# Binding the strand edge of a Bet v I/major latex protein

An exposed β-strand poses a mixed chemical problem: its backbone offers hydrogen bonds with strict geometry, while its side chains set greasy and charged surfaces close together. The site here is such a strand and its surroundings, on a Bet v I/Major latex protein domain-containing protein from Brassicales. All structures and binding effects described are computed predictions rather than experimental measurements.

Target sequence: MATSGTYVTEVPLKGSAEKHYKRWRSENHLFPDAIGHHIQGVTIHDGEWDSHGAIKIWNYTCDGKPEVFKERREIDDETNSVTFRGLEGHVMETLKVYDVIFQFIQKSPEDIICKITMIWEKQNDDSPEPINYMKFVKSLAADMDDHVLKAT

Starting minibinder, 94 residues: SYEAMYRRADEIATRVVEALNPLGREVDIAPEGDKLRLDVFNEYYPEGSALIIDGDDLFYQENGGAPEEKIDDSSLDKYIARMERLMVEAEEAQ

Predicted structure:
């Protein structure tokens, strides 16, 4: 039973990698309107909406349970990736490391993927592995697809 | 180096996930002693199969009780196809 690990997955999306990346990089204020059954709110704790190093607080519902998550983001425009470094929140009650990387890769003119990498470490040996959070973030990317596509 | 092994693990995991599209495939990269273990699983096949990186060597393990089989990079597609078949069979058995 692993006490730390790195989950890797991909979510197929449509349209433009640049526009999907912009949504996740800079436009988190649009998430409650776009996918409000998952994300009820996003607020800036420090920095700006589009700042590398900004700290944001997310109010979301995972498996029917409302939760709060505070992250510091890292932005890499060269790879179209944004990293959410876990600082505080319900997820950090069972994990001492929880970092999620979203990378948007153009595969063809109309097809992209979101590669999701989740780096995690348990608070203690009997904490559950965070597979439910991986499923949750996959659903965020998948459900955001239509809203990004329509905005073009 | 350990950094090189992780870089190779990410490359292999990405290749596996792309080959096993669509949605619902995961690869977990975790240390196992001085090796890296890549568990390949989904909702229907949660016990999964594994690829194991031990320095320059690569191994395949079909399930948790199976022996580890040393493989080379040129045969990786064959084992990916086998993992795909296992996942399809597990889904059909639901």
């Amino acid at each position: 039973m692993a006490t730390s690990g790195t989950y890797v997955t991909e979510v197929p999306l449509k349209g433009s990698a640049e526009k999907h990346y912009k949504r996740w990089r800079s436009e988190n204020h649009l998430f409650p309107d776009a996918i409000g059954h998952h994300i009820q709110g996003v607020t800036i704790h420090d920095g700006e909406w589009d700042s590398h190093g900004a700290i944001k607080i997310w109010n979301y519902t995972c498996d029917g349970k409302p939760e709060v998550f505070k992250e510091r983001r890292e932005i890499d425009d060269e790879t179209n990736s944004v990293t959410f470094r876990g600082l505080e929140g319900h997820v950090m009650e069972t994990l001492k490391v929880y970092d999620v990387i979203f990378q948007f890769i153009q595969k063809s003119p109309e097809d992209i993927i979101c590669k999701i990498t989740m780096i995690w470490e348990k608070q203690n040996d009997d904490s559950p592995e965070p597979i439910n959070y991986m499923k949750f973030v996959k659903s965020l990317a998948a459900d955001m697809d239509d809203h990004v596509l329509k905005a073009t | 180096s350990y950094e090189a092994m992780y870089r190779r693990a990410d490359e292999i995991a990405t290749r596996v996930v792309e080959a096993l599209n669509p949605l619902g495939r995961e690869v977990d990269i975790a240390p196992e002693g001085d090796k890296l273990r890549l568990d390949v699983f989904n909702e229907y096949y949660p016990e999964g199969s594994a690829l194991i990186i031990d320095g320059d060597d690569l191994f395949y393990q079909e399930n948790g009780g199976a022996p580890e089989e040393k493989i080379d990079d040129s045969s990786l597609d064959k084992y990916i196809a086998r993992m795909e078949r296992l996942m399809v069979e597990a889904e059909e058995a639901q």

Each mutant is made from and compared with the reference, the best design up to that point. Mutations are always in the binder.

## The paired strands

Q: Binder V27 and I29 form backbone hydrogen bonds with target V8 and T6, while binder N21 grazes target E10 and P12. What does N21V/V27W/I29F do?

A: The mutant is predicted to bind more weakly, and no reliable pose emerges. The aromatic rings may crowd the strand pairing, though no single mutation can be blamed.

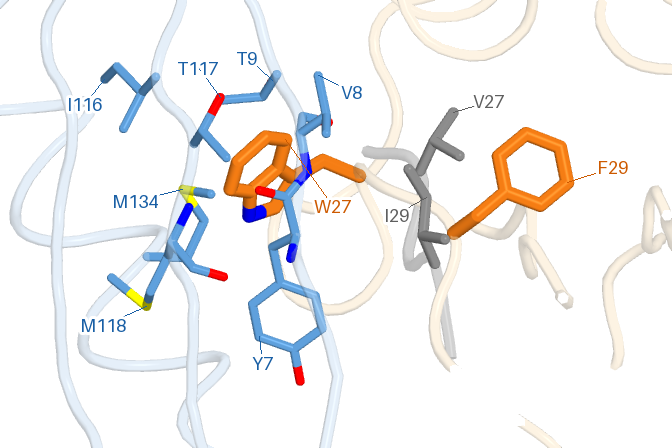
V27W and I29F overlaid on the reference pose near target Y7, V8 and T9, with old side chains gray, new ones orange and target residues blue. In every panel, a dashed line is a polar contact in that particular model; the description keeps to bonds found in a majority of the models.

Q: Binder E26 forms a salt bridge with target K138, and binder L36 has no consistent target contact. How does E26V/L36V fare?

A: It is predicted to bind more weakly. Without a dependable pose, contacts cannot explain why; shortening L36 might disturb the binder's own packing.

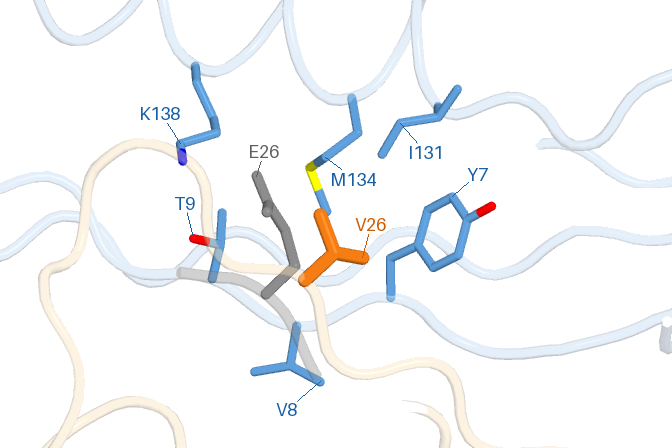
E26V beside target Y7, M134 and K138.

Q: Binder D28 hydrogen-bonds to the backbone of target T6, rests on target Y7 and lies near target E129. What follows from D28K?

A: This mutant is predicted to bind far more tightly and becomes the reference. Lysine still lies against target Y7 and forms a salt bridge with E129. Replacing repulsion between carboxylates with a favorable contact probably explains the gain.

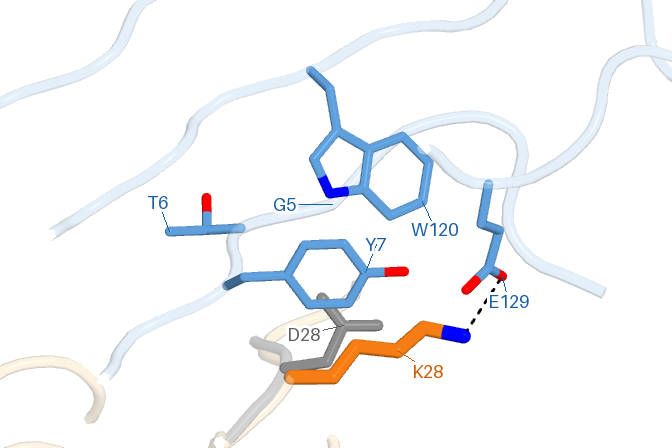
D28K with target Y7, W120 and E129.

## The first helix and its neighboring strand

Q: Binder V17 sits against target T9 and E10, while binder A30 only brushes target A2 and S4. What happens with V17R/A30V?

A: Binding is predicted to be much weaker, and the binder cannot be placed with confidence. A long, charged arginine may suit valine's snug position poorly, but A30V could contribute.

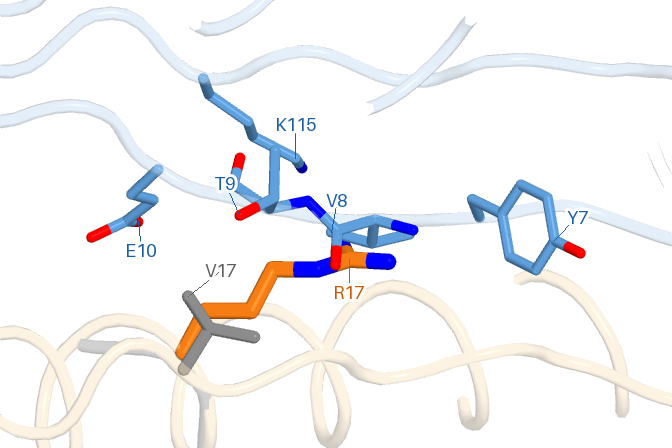
V17R overlaid on the reference pose near target V8, T9, E10 and K115.

Q: Binder D10, E18 and E26 form salt bridges with target K115, K107 and K138, respectively. Binder E18 also presses against the like-charged target E10. What does D10L/E18S/E26I do?

A: The mutant is predicted to bind more tightly, and all three mutations carry forward. Serine hydrogen-bonds to target E10, isoleucine meets target Y7, and leucine skims target T6 and V8. Binder Y6 and V17 gain contacts with target T6 and V8, respectively. Less repulsion and better packing may together outweigh the lost salt bridges.

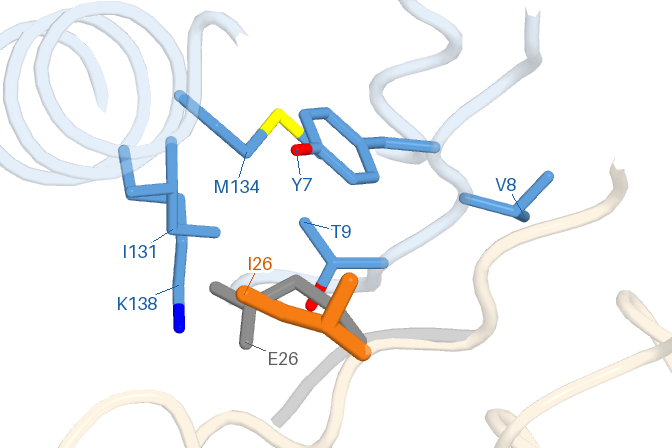
E26I among target Y7, I131, M134 and K138.

Q: Binder Y6 touches and hydrogen-bonds to target T6, binder S18 bonds to target E10, and binder V27 pairs with target V8. How does Y6M/S18H/V27M compare?

A: Predicted binding is about the same, so the reference stays. The bonds to target E10 and V8 survive. Binder positions 6 and 29 lose packing against target T6, perhaps offset by binder I26 reaching target I131 and M134, and binder F41 reaching target K135.

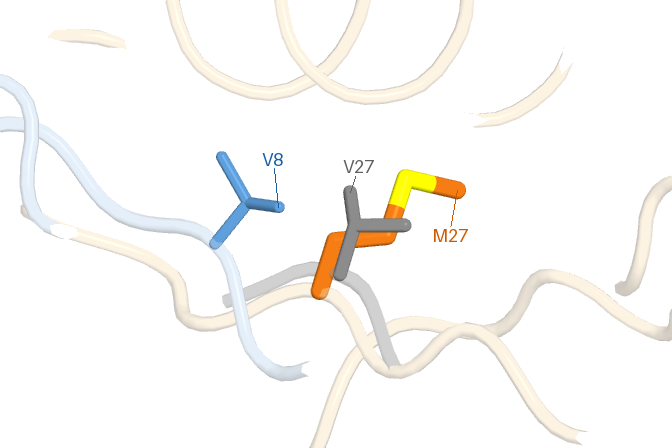
V27M next to target V8.

Q: Binder P22 has no lasting target contact, and binder I26 touches target Y7. Binder K28 lies against target Y7 and W120 and salt-bridges to E129. What comes of P22W/I26Y/K28Y?

A: The mutant is predicted to bind about as tightly and is not kept. Tryptophan reaches target P12 and I113. Binder Y26 contacts target T9 and M134 and hydrogen-bonds to K138. Binder Y28 preserves lysine's packing and hydrogen-bonds to target E129, suggesting that a neutral donor can serve here, at least in this combination.

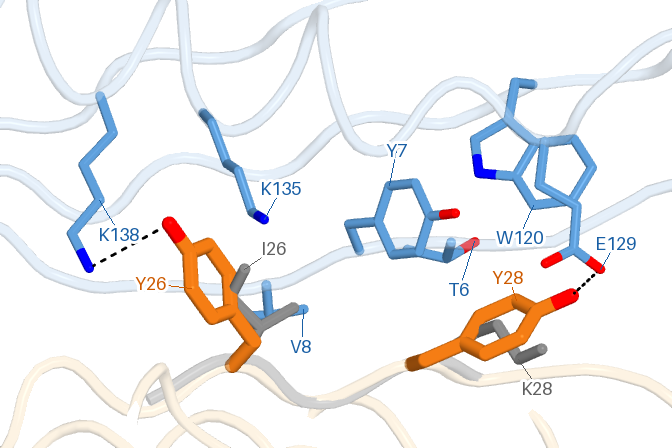
K28Y and I26Y with target Y7, W120, E129 and K138.

## The loop, sheet and helix around the strand edge

Q: Binder V17 covers target V8, T9 and E10, binder I29 pairs with and leans on target T6, and binder F41 touches target I131. What does V17Q/I29K/F41N do?

A: It is predicted to bind far more weakly, with no trustworthy pose. Polar groups at binder positions 17 and 29 may be costly to shield from water, although their effects are not separated.

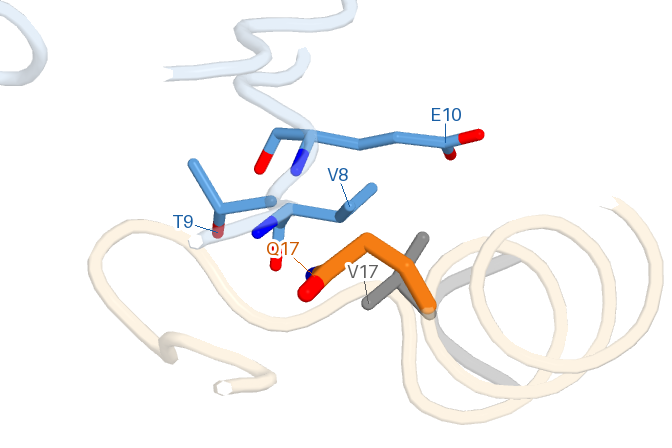
V17Q overlaid on the reference pose beside target V8, T9 and E10.

Q: Binder R25, in a loop, makes a backbone hydrogen bond to target T9, and binder F41 rests on target I131. What is the effect of R25A/F41Q?

A: Tighter binding is predicted, making this the new reference. Alanine keeps the backbone bond, while glutamine has no persistent target contact. Binder N21 now hydrogen-bonds to target E10 and nestles against E10 and P12. Shedding bulk may let the binder settle better, with credit belonging to the pair.

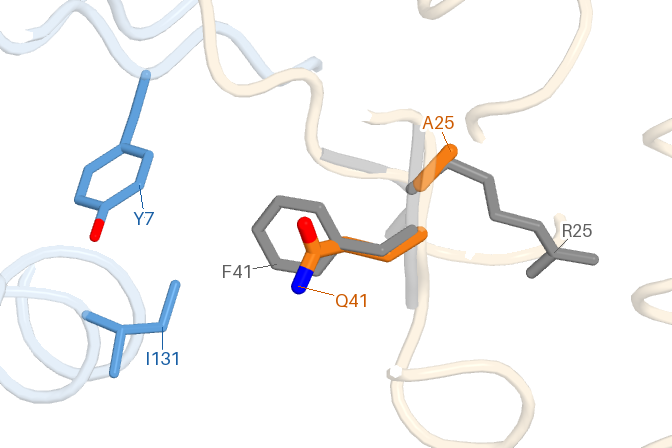
R25A and F41Q with target Y7 and I131.

Q: Binder S18, on the first helix, hydrogen-bonds to target E10. How does S18F fare?

A: Predicted binding is essentially unchanged, and serine stays. The ring lies against target K107 and I113, so new packing seems to compensate for the lost hydrogen bond.

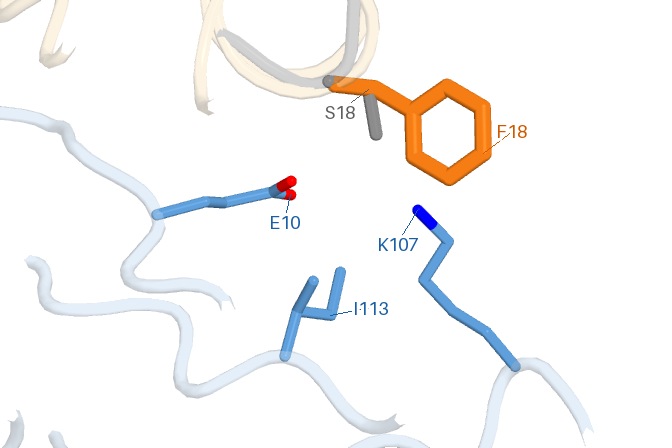
S18F near target E10, K107 and I113.

Q: Binder A13 touches target V8, and binder A25 bonds through its backbone to target T9. Binder K28 contacts target Y7 and W120 and salt-bridges to E129. What happens with A13L/A25Y/K28H?

A: The mutant is predicted to bind much more weakly. Tyrosine keeps the backbone bond, but leucine loses target V8. Histidine touches target G5, Y7 and W120 without engaging E129, and binder T14 loses its bond to target K115. A displaced helix, an unpartnered target E129, or both could be responsible.

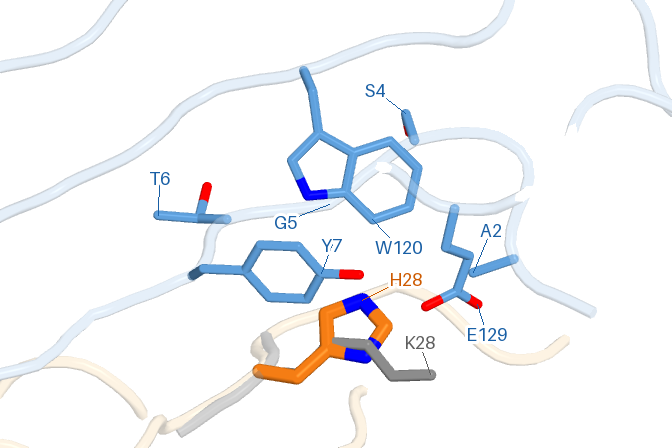
K28H among target G5, Y7, W120 and E129.

## The two faces of the binder's first strand

Q: Binder V27 pairs backbone to backbone with target V8. What does V27Y do?

A: Far weaker binding is predicted. The backbone bond persists and binder I26 gains target I131, but binder A13, N21 and K28 lose their packing against target V8, P12 and W120, respectively. The rigid ring probably needs more room than is available, shifting the surrounding interface.

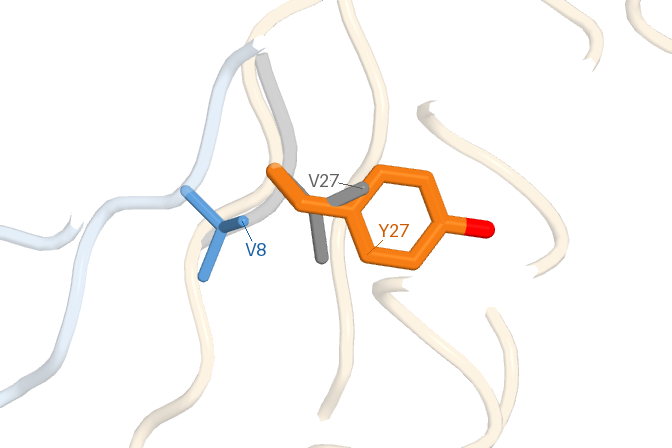
V27Y beside target V8.

Q: Binder K28 lies along target Y7 and W120 and pairs its charge with E129. How does K28R compare?

A: It is predicted to bind about equally well, so lysine remains. Arginine retains target Y7 and the salt bridge, although contact with target W120 and the bond from binder S18 to target E10 lapse. Either positive side chain appears to suit this acidic neighborhood.

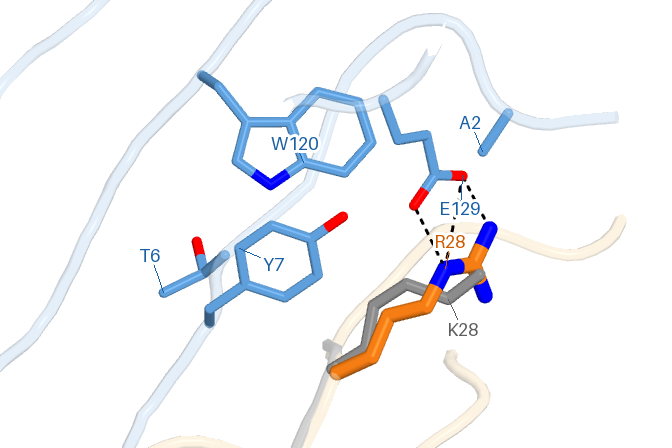
K28R with target Y7, W120 and E129.

Q: Binder I26 contacts target Y7, M134 and K138, whereas the binder's loop residue G64 has no regular partner on the target. What follows from I26V/G64D?

A: There is no appreciable change in predicted binding, and the reference stands. Valine keeps target Y7 and K138 but loses M134, and aspartate makes no stable contact. A smaller β-branched residue seems sufficient at position 26.

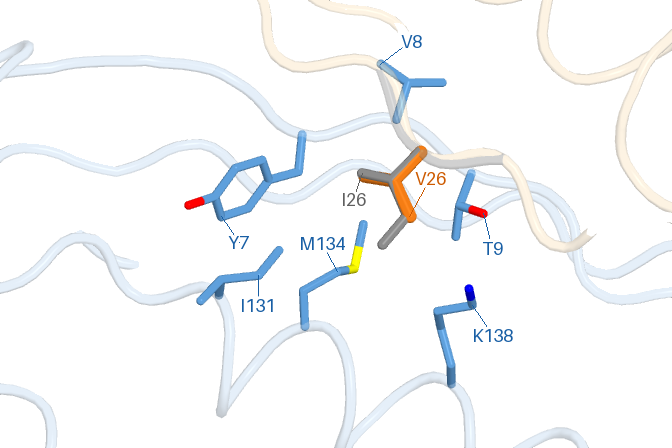
I26V near target Y7, M134 and K138.

## Where helix and strand meet the target

Q: Binder V17 fits against target V8, T9 and E10. What is the effect of V17Y?

A: The mutant is predicted to bind more weakly. Tyrosine keeps those neighbors and reaches target K115, but binder T14 loses its bond to that lysine. Binder Y6 and A13 also lose packing against target T6 and V8. The ring may prop the helix away from the target.

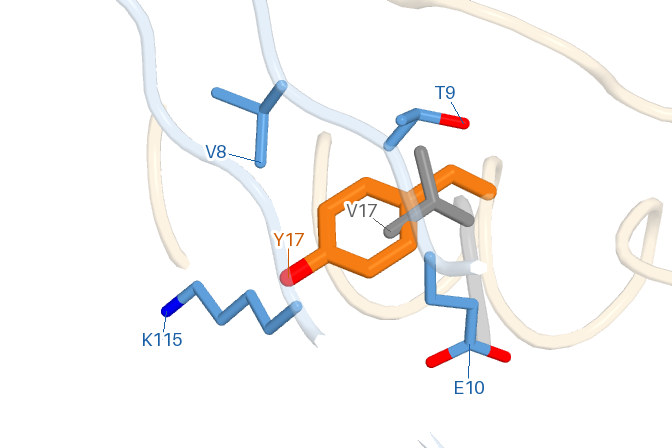
V17Y with target V8, T9, E10 and K115.

Q: Binder V17 spans target V8 to E10, binder S18 hydrogen-bonds to target E10, and binder V27 pairs with target V8. How does V17L/S18W/V27I fare?

A: Predicted binding is comparable, and the reference is retained. Leucine and isoleucine preserve the valines' contacts, while tryptophan leans on target K107. Binder A13, N21 and I26 lose contact with target V8, P12 and K138, respectively. Modest aliphatic growth appears tolerable, perhaps helped by the tryptophan.

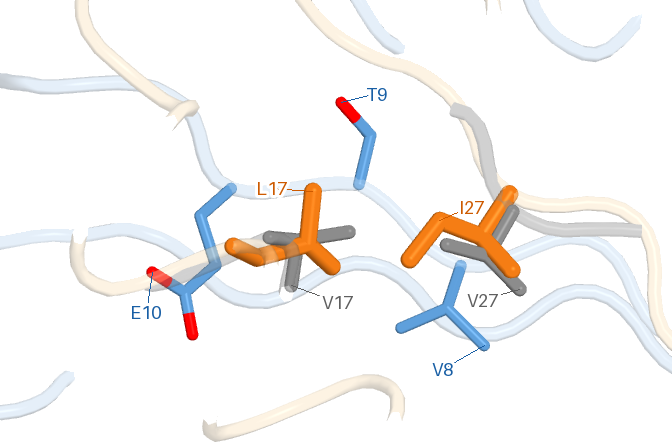
V17L and V27I beside target V8, T9 and E10.

Q: Binder Y6 and I29 both touch and hydrogen-bond to target T6, and binder I26 meets target Y7, M134 and K138. What does Y6R/I26L/I29K do?

A: It is predicted to bind far more weakly, and its placement is uncertain. I29K also appears in an earlier mutant with a large predicted loss, which casts suspicion on charge there, though neither mutant isolates it.

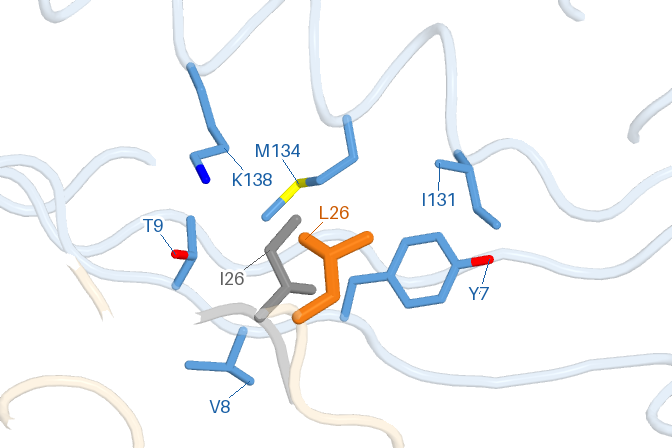
I26L among target Y7, I131, M134 and K138.

## The whole interface

The best design overall carries D10L/E18S/R25A/E26I/D28K/F41Q. It is predicted to bind far more tightly than the start, with a confidently modelled interface.

Final sequence: SYEAMYRRALEIATRVVSALNPLGAIVKIAPEGDKLRLDVQNEYYPEGSALIIDGDDLFYQENGGAPEEKIDDSSLDKYIARMERLMVEAEEAQ

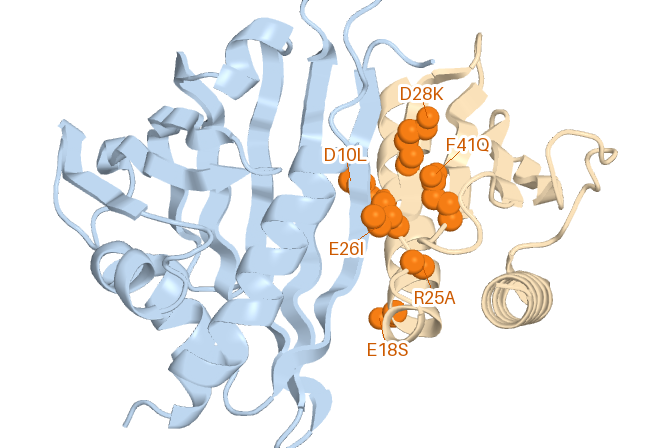
The final complex, with the target pale blue, the binder pale orange and side chains that differ from the start as orange spheres.

The predictions favor a binder that extends the target's sheet, with backbone bonds from binder positions 25, 27 and 29 to target T9, V8 and T6. Binder position 28 does best when it covers target Y7 and offers E129 a positive charge or hydrogen bond, as lysine, arginine and tyrosine do. On the binder, position 26 accepts isoleucine, valine or tyrosine, position 27 suits valine, isoleucine or methionine, and alanine suffices at 25.

Along the binder's helix, they favor a small A13, valine or leucine at 17, and polar T14 and N21 to bond with target K115 and E10. Binder position 18 accepts serine or aromatic residues, and 41 need not touch the target.

They argue against an acid at binder position 28 and aromatic bulk at 17 or 27. Less certainly, since the evidence comes from combined mutations, they also disfavor polar or charged side chains at 17 and replacing I29 with lysine or phenylalanine.